The target is copper resistance protein CopC from Methylococcaceae.

Target sequence: MQKLLMIVLFWMAAGAAQAEAVSHHGGPILHCTPPQFFDESPAAESSVASVDEFTLFASDNTDPSTVNVWVNNTKIPAHVEQQRSGRWLIKGKLVAPITSGRVWFKVTGDSQEGCDELRVWNVYIR

Starting minibinder: NRRRLRRELRRLERRMQQLVRRRRRLRQRMFNAENPSEAEVRYYRAERAYLMRMMRMVVARYQAVAAALQ

Modelled complex:
Amino acid sequence: MQKLLMIVLFWMAAGAAQAEAVSHHGGPILHCTPPQFFDESPAAESSVASVDEFTLFASDNTDPSTVNVWVNNTKIPAHVEQQRSGRWLIKGKLVAPITSGRVWFKVTGDSQEGCDELRVWNVYIR
Amino acid sequence: NRRRLRRELRRLERRMQQLVRRRRRLRQRMFNAENPSEAEVRYYRAERAYLMRMMRMVVARYQAVAAALQ
């Protein structure tokens, strides 16, 4: 409540001066490109003997400090490192391998501009 | 005239608050969802895009009305 109200009041209070300053650093984030998450391993809908680690990539506009990964609703620490292309490699290792059932992954994150995104996928143990 | 414009600014303020709350709730629901389906994720993305578009329209209208009051 307070943050939005302050942003709206900011526009009101600075109306004349802010008409040409709409694009400066004070306004709400209204235009942004969400991150893209892709090339996950294990691959979506694949069958594997076990799951003990994961990797995937995120587009270069991703804020790495906002990346979170869950496996079967358990949050897993992830290392996020930038590749030479600018994209981010996200990787992590489970404390113990998952050896039966269905494994689902959820990755969440924000762009540097603050737009959020998520990706979910399933892997099956055989 | 100015009275009408001030009423419109207040209406736009309330509208923005509603949109921000809806966007926050949508994010919370989706980020906390346990294994959401592909359809649920598509719905989330569509609603997020809609809410952002509406927020941009409110800001544009707010700025226009505020300028008219100057």
């Amino acid at each position: 409540m307070q943050k939005l109200l302050m942003i709206v009041l900011f526009w009101m209070a600075a109306g004349a001066a802010q008409a040409e300053a709409v694009s400066h650093h004070g306004g709400p984030i209204l235009h942004c490109t969400p991150p893209q998450f892709f090339d996950e391993s294990p691959a979506a809908e694949s069958s594997v003997a076990s799951v003990d680690e994961f990797t995937l990539f995120a587009s270069d506009n991703t804020d790495p400090s906002t990346v979170n990964v869950w496996v079967n609703n358990t949050k897993i620490p992830a290392h996020v490192e930038q590749q030479r292309s600018g994209r981010w490699l996200i990787k992590g290792k489970l404390v113990a391998p998952i050896t039966s059932g269905r494994v689902w992954f959820k990755v969440t994150g924000d762009s540097q501009e603050g737009c959020d995104e998520l990706r979910v996928w399933n892997v099956y143990i055989r | 005239n100015r009275r009408r414009l001030r009423r419109e600014l207040r209406r736009l303020e309330r509208r923005m608050q509603q949109l921000v709350r809806r966007r926050r709730r949508l994010r919370q629901r989706m980020f906390n969802a346990e294994n959401p389906s592909e359809a649920e994720v598509r719905y989330y993305r569509a609603e997020r895009a809609y809410l952002m578009r509406m927020m941009r329209m409110v800001v544009a209208r707010y700025q226009a009305v505020a300028a008219a009051l100057q």

Every structure and binding outcome here is a computer prediction, not a measurement.

The binder's R56 lies against target L30 and H31 and hydrogen-bonds to the L30 backbone. What is the call on R56H: keep, cut, or indifferent?

Indifferent; predicted binding is flat. Histidine retains both interactions with L30, so the H31 contact seems dispensable. The starting design remains the template, the best so far, on which each round builds.

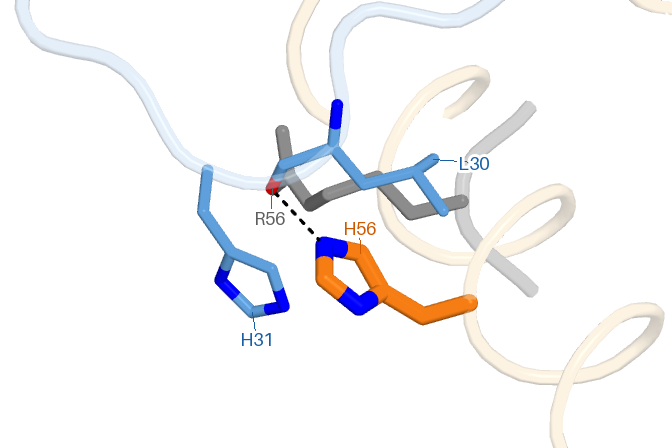
R56H beside target L30 and H31, with the old side chain gray, the new one orange and target residues blue. Each close-up shows one of several predicted models, with close polar atoms joined by dashes; some don't hold up in repeat predictions, and the text doesn't count them.

Binder R48 touches target P34, bonds to the D116 backbone and salt-bridges E117; binder Y62 has no steady contact. Do R48N and Y62G make a weaker binder?

Yes, a weaker one is predicted. Asparagine loses all those contacts, glycine grazes target W11, and the pose shifts. The lost salt bridge may matter, but glycine could also destabilize the second helix.

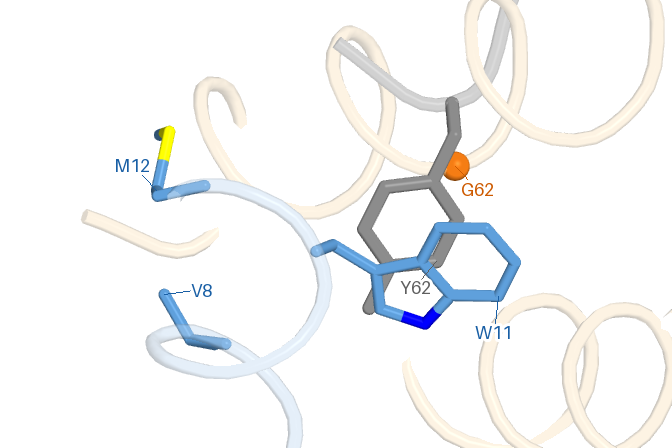
Y62G near target V8, W11 and M12.

Binder M30 brushes target K106 and L118, while binder V41 brushes target L118 and V120. Are M30Q and V41L likely to hurt the interaction?

Yes, they are expected to hurt it. Both new side chains meet target V120, and glutamine also meets L118, but in a different pose. A polar amide may suit this hydrophobic patch poorly, though neither edit is tested alone.

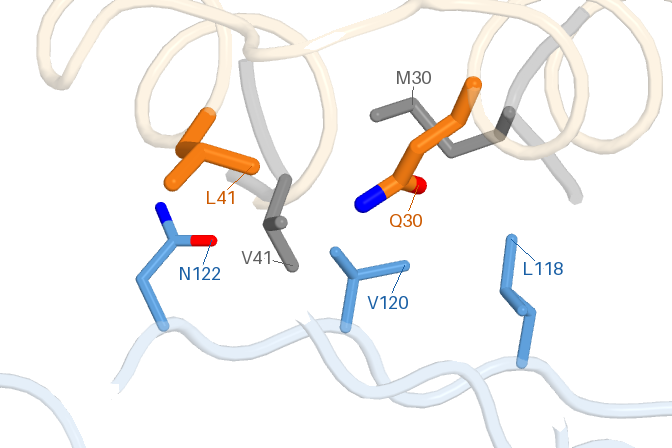
V41L and M30Q near target L118, V120 and N122.

Binder R23 skims target I29, G114 and D116, binder R27 salt-bridges target D110 and touches D116, and binder Q63 has no steady partner. Does the R23L, R27K, Q63Y variant outperform the template?

No, it underperforms in the prediction. Lysine preserves the contacts at 27, leucine finds no partner, and tyrosine reaches target Q18. The pose shifts and binder R56 loses its backbone bond, but no single edit can be blamed.

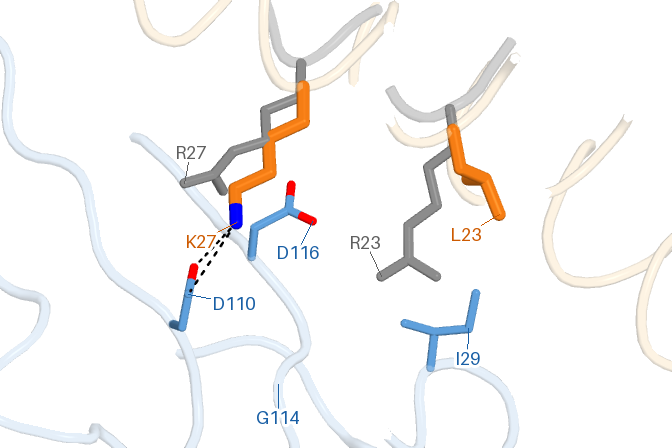
R27K and R23L near target I29, D110, G114 and D116.

Binder E13 has no steady contact, binder E34 bonds to target N73 and touches W104, and binder R56 holds target L30 and H31. Gain, loss or no change from E13D, E34R and R56Q?

No real change is computed. In a shifted pose, aspartate meets target W11, arginine rests on N73, and glutamine keeps the old contacts while adding a bond to H31. Charge at binder position 34 appears unimportant.

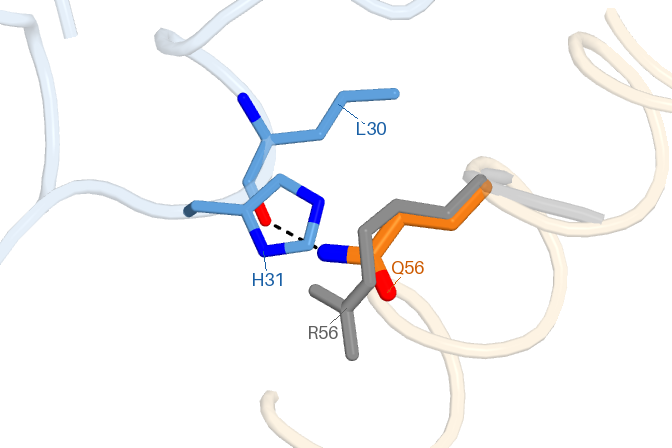
R56Q beside target L30 and H31, with the old binder overlaid on the new pose.

Binder N35 rests on target W104, while binder Q17 and Y62 lack steady partners. Would a Q17E, N35G, Y62R variant lose grip?

No, its modelled grip stays about the same. Glycine only brushes W104 and the other two remain unengaged, suggesting that the asparagine's packing contributes little.

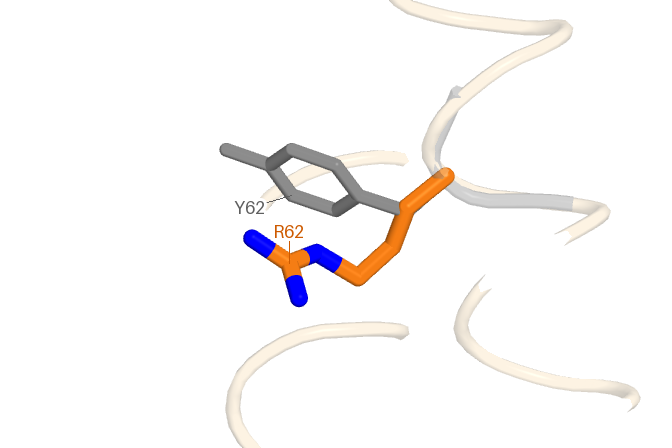
Y62R, with the old binder overlaid on the new pose and no target residue close enough to draw.

This round returns to binder R56, which contacts target L30 and H31. Is R56T one to keep, cut, or be indifferent about?

Indifferent; computed binding is level. Threonine hardly reaches L30 and gives up the backbone hydrogen bond, so even that bond seems optional.

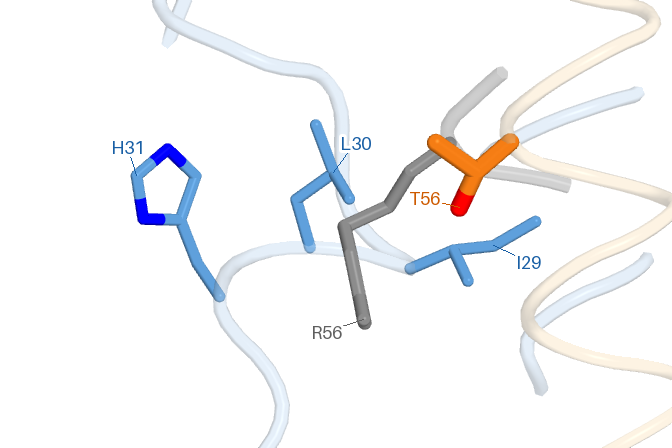
R56T near target I29, L30 and H31.

Binder F31 lies across target T108, D116 and E117. Its backbone and that of binder A33 bond to target K106, while binder V20 has no steady contact. Do V20S, F31Y and A33N make a weaker binder?

Yes, a far weaker one is predicted. Tyrosine keeps the backbone bond but loses the ring's packing, and asparagine only grazes K106. The added hydroxyl may not fit, although the other edits could share the blame.

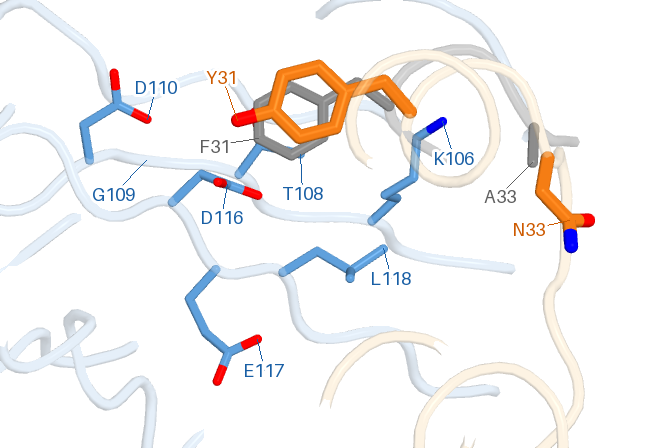
F31Y and A33N near target K106, T108, D116 and E117.

Binder M30 makes only glancing contact with target K106 and L118. Is M30F likely to hurt the interaction?

No, it is predicted to help, and M30F joins the template. Phenylalanine touches the same residues just as lightly, but neighboring binder F31 now reaches target L118. The larger hydrophobic side chain may help seat that neighbor.

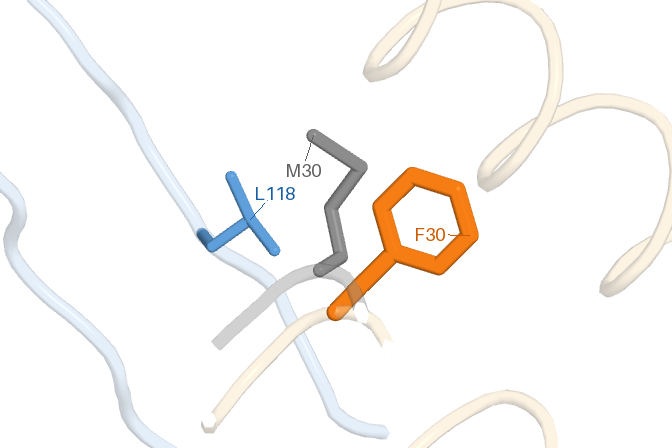
M30F beside target L118.

Binder F31 now covers target T108, D116, E117 and L118, and binder R48 engages target P34, D116 and E117. Does the F31K, R48K variant outperform the template?

No, its predicted binding falls far short. The lysines keep only hydrogen bonds, to target K106 and the D116 backbone respectively. Both rounds that replace F31 lose its packing and fare very poorly, which implicates the phenyl ring without isolating it.

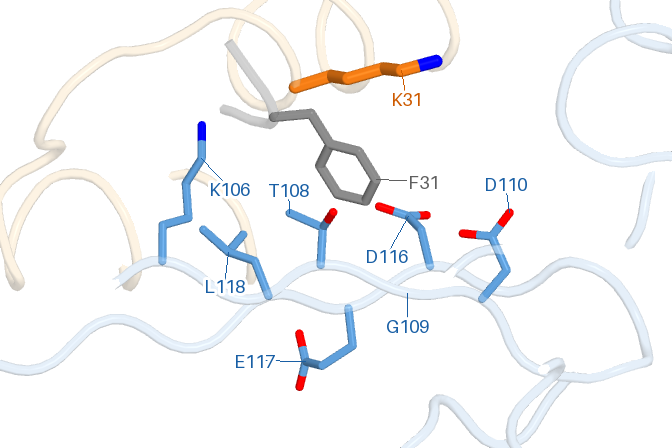
F31K near target K106, T108, D116, E117 and L118.

Binder Y44 bonds to both the side chain and backbone of target D116 and leans on L118; binder A67 has no steady contact. Gain, loss or no change from Y44H and A67I?

A predicted loss. Histidine keeps only the bond to the D116 side chain, and isoleucine finds no partner. The shorter ring probably cannot span the site as tyrosine does.

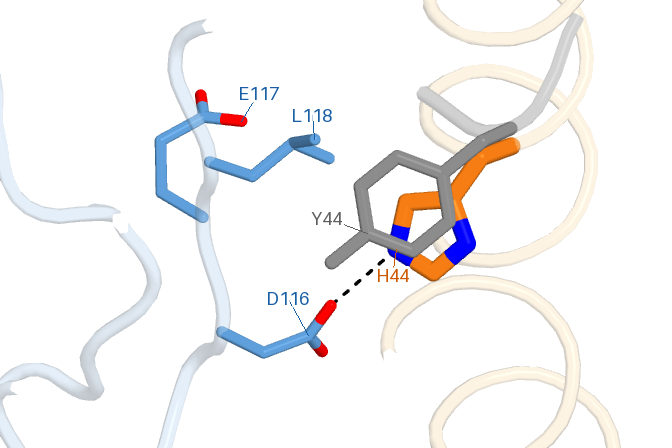
Y44H beside target D116, E117 and L118.

Binder Y44 bridges target D116 and L118, and binder V59 touches target M12 and L30. Would a Y44R, V59A variant lose grip?

Yes, its grip is expected to loosen. Arginine forms salt bridges with target D116 and E117, but binder R48 loses its own bridge and binder R45 its bond to the target's L118 backbone. Alanine only skims target W11 and L30. The new charge may compete for partners already taken, or the reduced packing may be responsible.

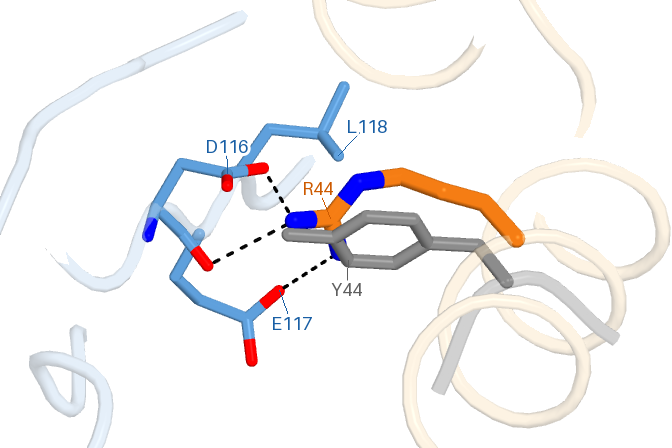
Y44R beside target D116, E117 and L118.

Binder R27 pairs with target D110 and touches D116, binder E38 has no steady partner, and binder M52 touches target C115. What is the call on R27K, E38Q and M52Q: keep, cut, or indifferent?

Keep; predicted binding improves, and all three enter the template. K27 preserves the salt bridge, Q38 bonds to the target's V120 backbone, and Q52 makes only light contacts. The new hydrogen bond is a plausible cause, though it is not tested separately.

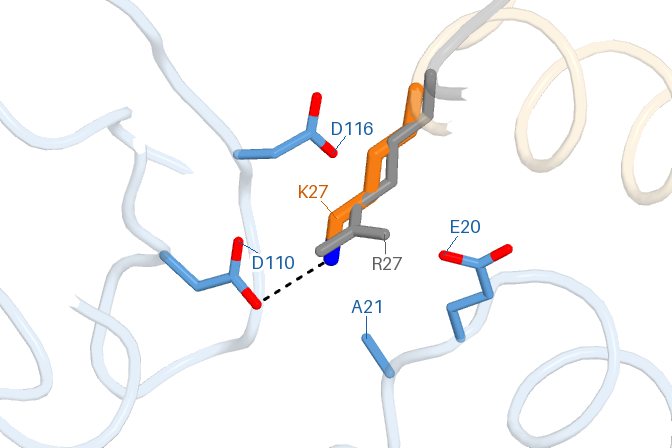
R27K near target E20, A21, D110 and D116.

Binder E13 lacks a steady contact, binder Q17 brushes target F10, and binder E34 bonds to target N73. Do E13Q, Q17A and E34G make a weaker binder?

Not weaker, just about equivalent in the model. Glutamine meets target A13, alanine has no partner, and glycine's backbone bonds to target N73 and K106. The bonds to K106 move from binder residues 31 and 33 to 30 and 34, perhaps an even trade.

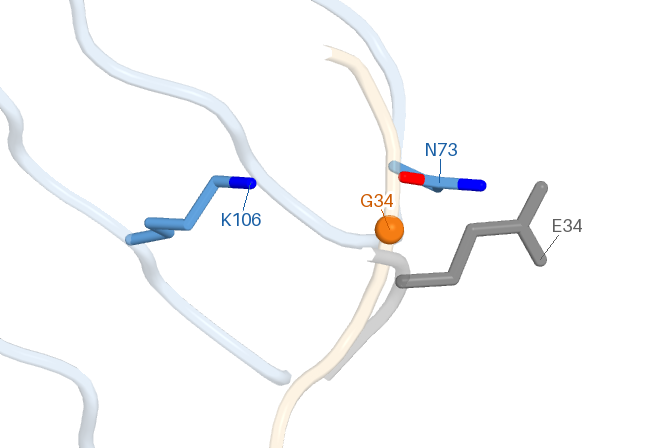
E34G beside target N73 and K106.

P36, in the binder's loop, touches target V120, and binder V59 touches target L30. Are P36L and V59H likely to hurt the interaction?

No, the prediction is that they help, and both join the template. Leucine nestles against target W104, L118 and V120, and its backbone bonds to W104, while histidine stays on L30. The pose shifts, and binder N35 trades target W104 for a bond to R102. Replacing proline adds hydrophobic surface and frees a backbone NH, making it the likelier contributor.

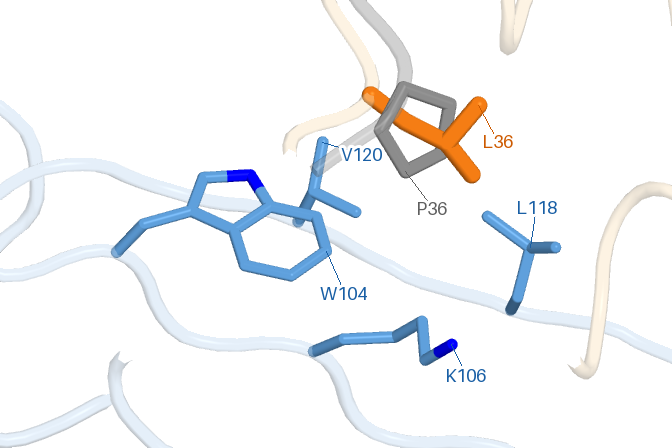
P36L near target W104, K106, L118 and V120.

Binder Y44 still bonds to the side chain and backbone of target D116 and touches L118. Does Y44H alone outperform the template?

No, it is predicted to underperform by a wide margin. Histidine retains L118 and the side-chain bond but loses the backbone bond, and binder L36 slips off target L118. This round isolates the edit, and suggests that tyrosine's reach is what matters.

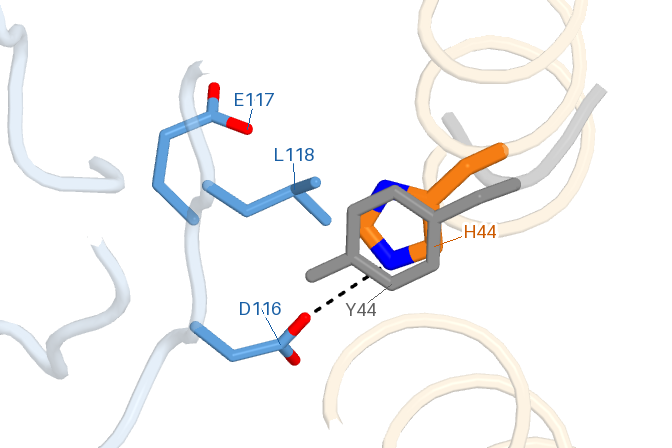
Y44H beside target D116, E117 and L118.

Binder E34 now simply rests against target N73. Gain, loss or no change from E34D?

Essentially no change is predicted. Aspartate keeps the contact despite a shifted pose, so side-chain length seems to matter little here.

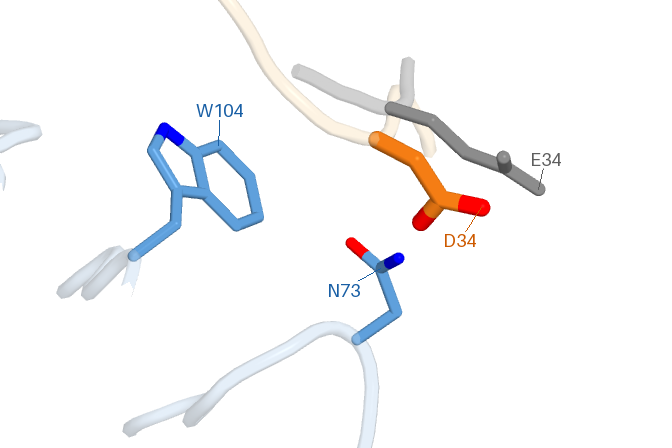
E34D near target N73 and W104.

Binder E34 touches target N73, while binder R48 engages target P34, the D116 backbone and E117. Would an E34K, R48Y variant lose grip?

No, its computed grip is much the same, though the pose is different. Lysine grazes N73, and tyrosine lies against E117 and hydrogen-bonds to it. A salt bridge at 48 may therefore be replaceable if the side chain still engages E117, as asparagine and lysine there do not.

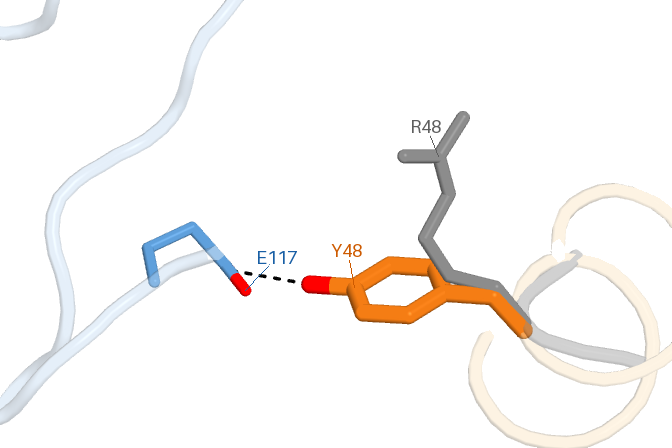
R48Y beside target E117, with the old binder overlaid on the new pose.

The best design carries R27K, M30F, P36L, E38Q, M52Q and V59H. It is predicted to bind far better than the start, with a confidently modelled interface.

Final sequence: NRRRLRRELRRLERRMQQLVRRRRRLKQRFFNAENLSQAEVRYYRAERAYLQRMMRMVHARYQAVAAALQ

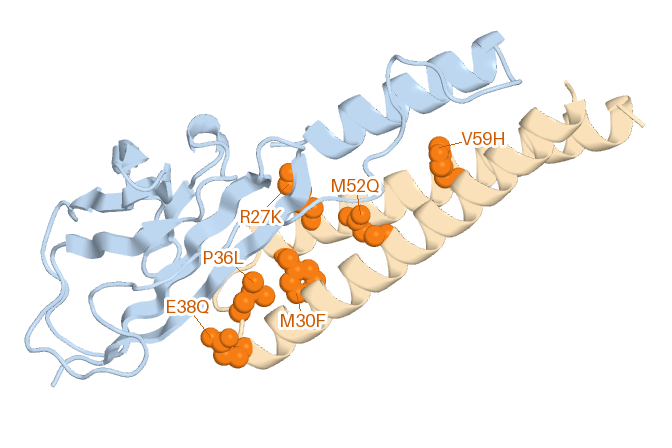
The final complex, with the target pale blue, the binder pale orange and side chains that differ from the start as orange spheres.

So what does CopC want from a binder?

The predictions favor a hold on the target strand from D116 to V120, with phenylalanine at binder position 31 for packing and tyrosine at 44 to bond to target D116. They favor hydrophobic residues at 30 and 36, near target L118, and possibly a hydrogen-bond donor at 38. Positive side chains at 27, 45 and 48 complement target D110 and E117, although tyrosine can serve at 48 in another pose. Binder positions 34 and 56 tolerate varied chemistry.

The predictions argue most directly against histidine at 44. With less certainty, because the edits come in groups, they also disfavor arginine at 44, polar or charged replacements at 30 and 31, and side chains at 48 that let go of target E117.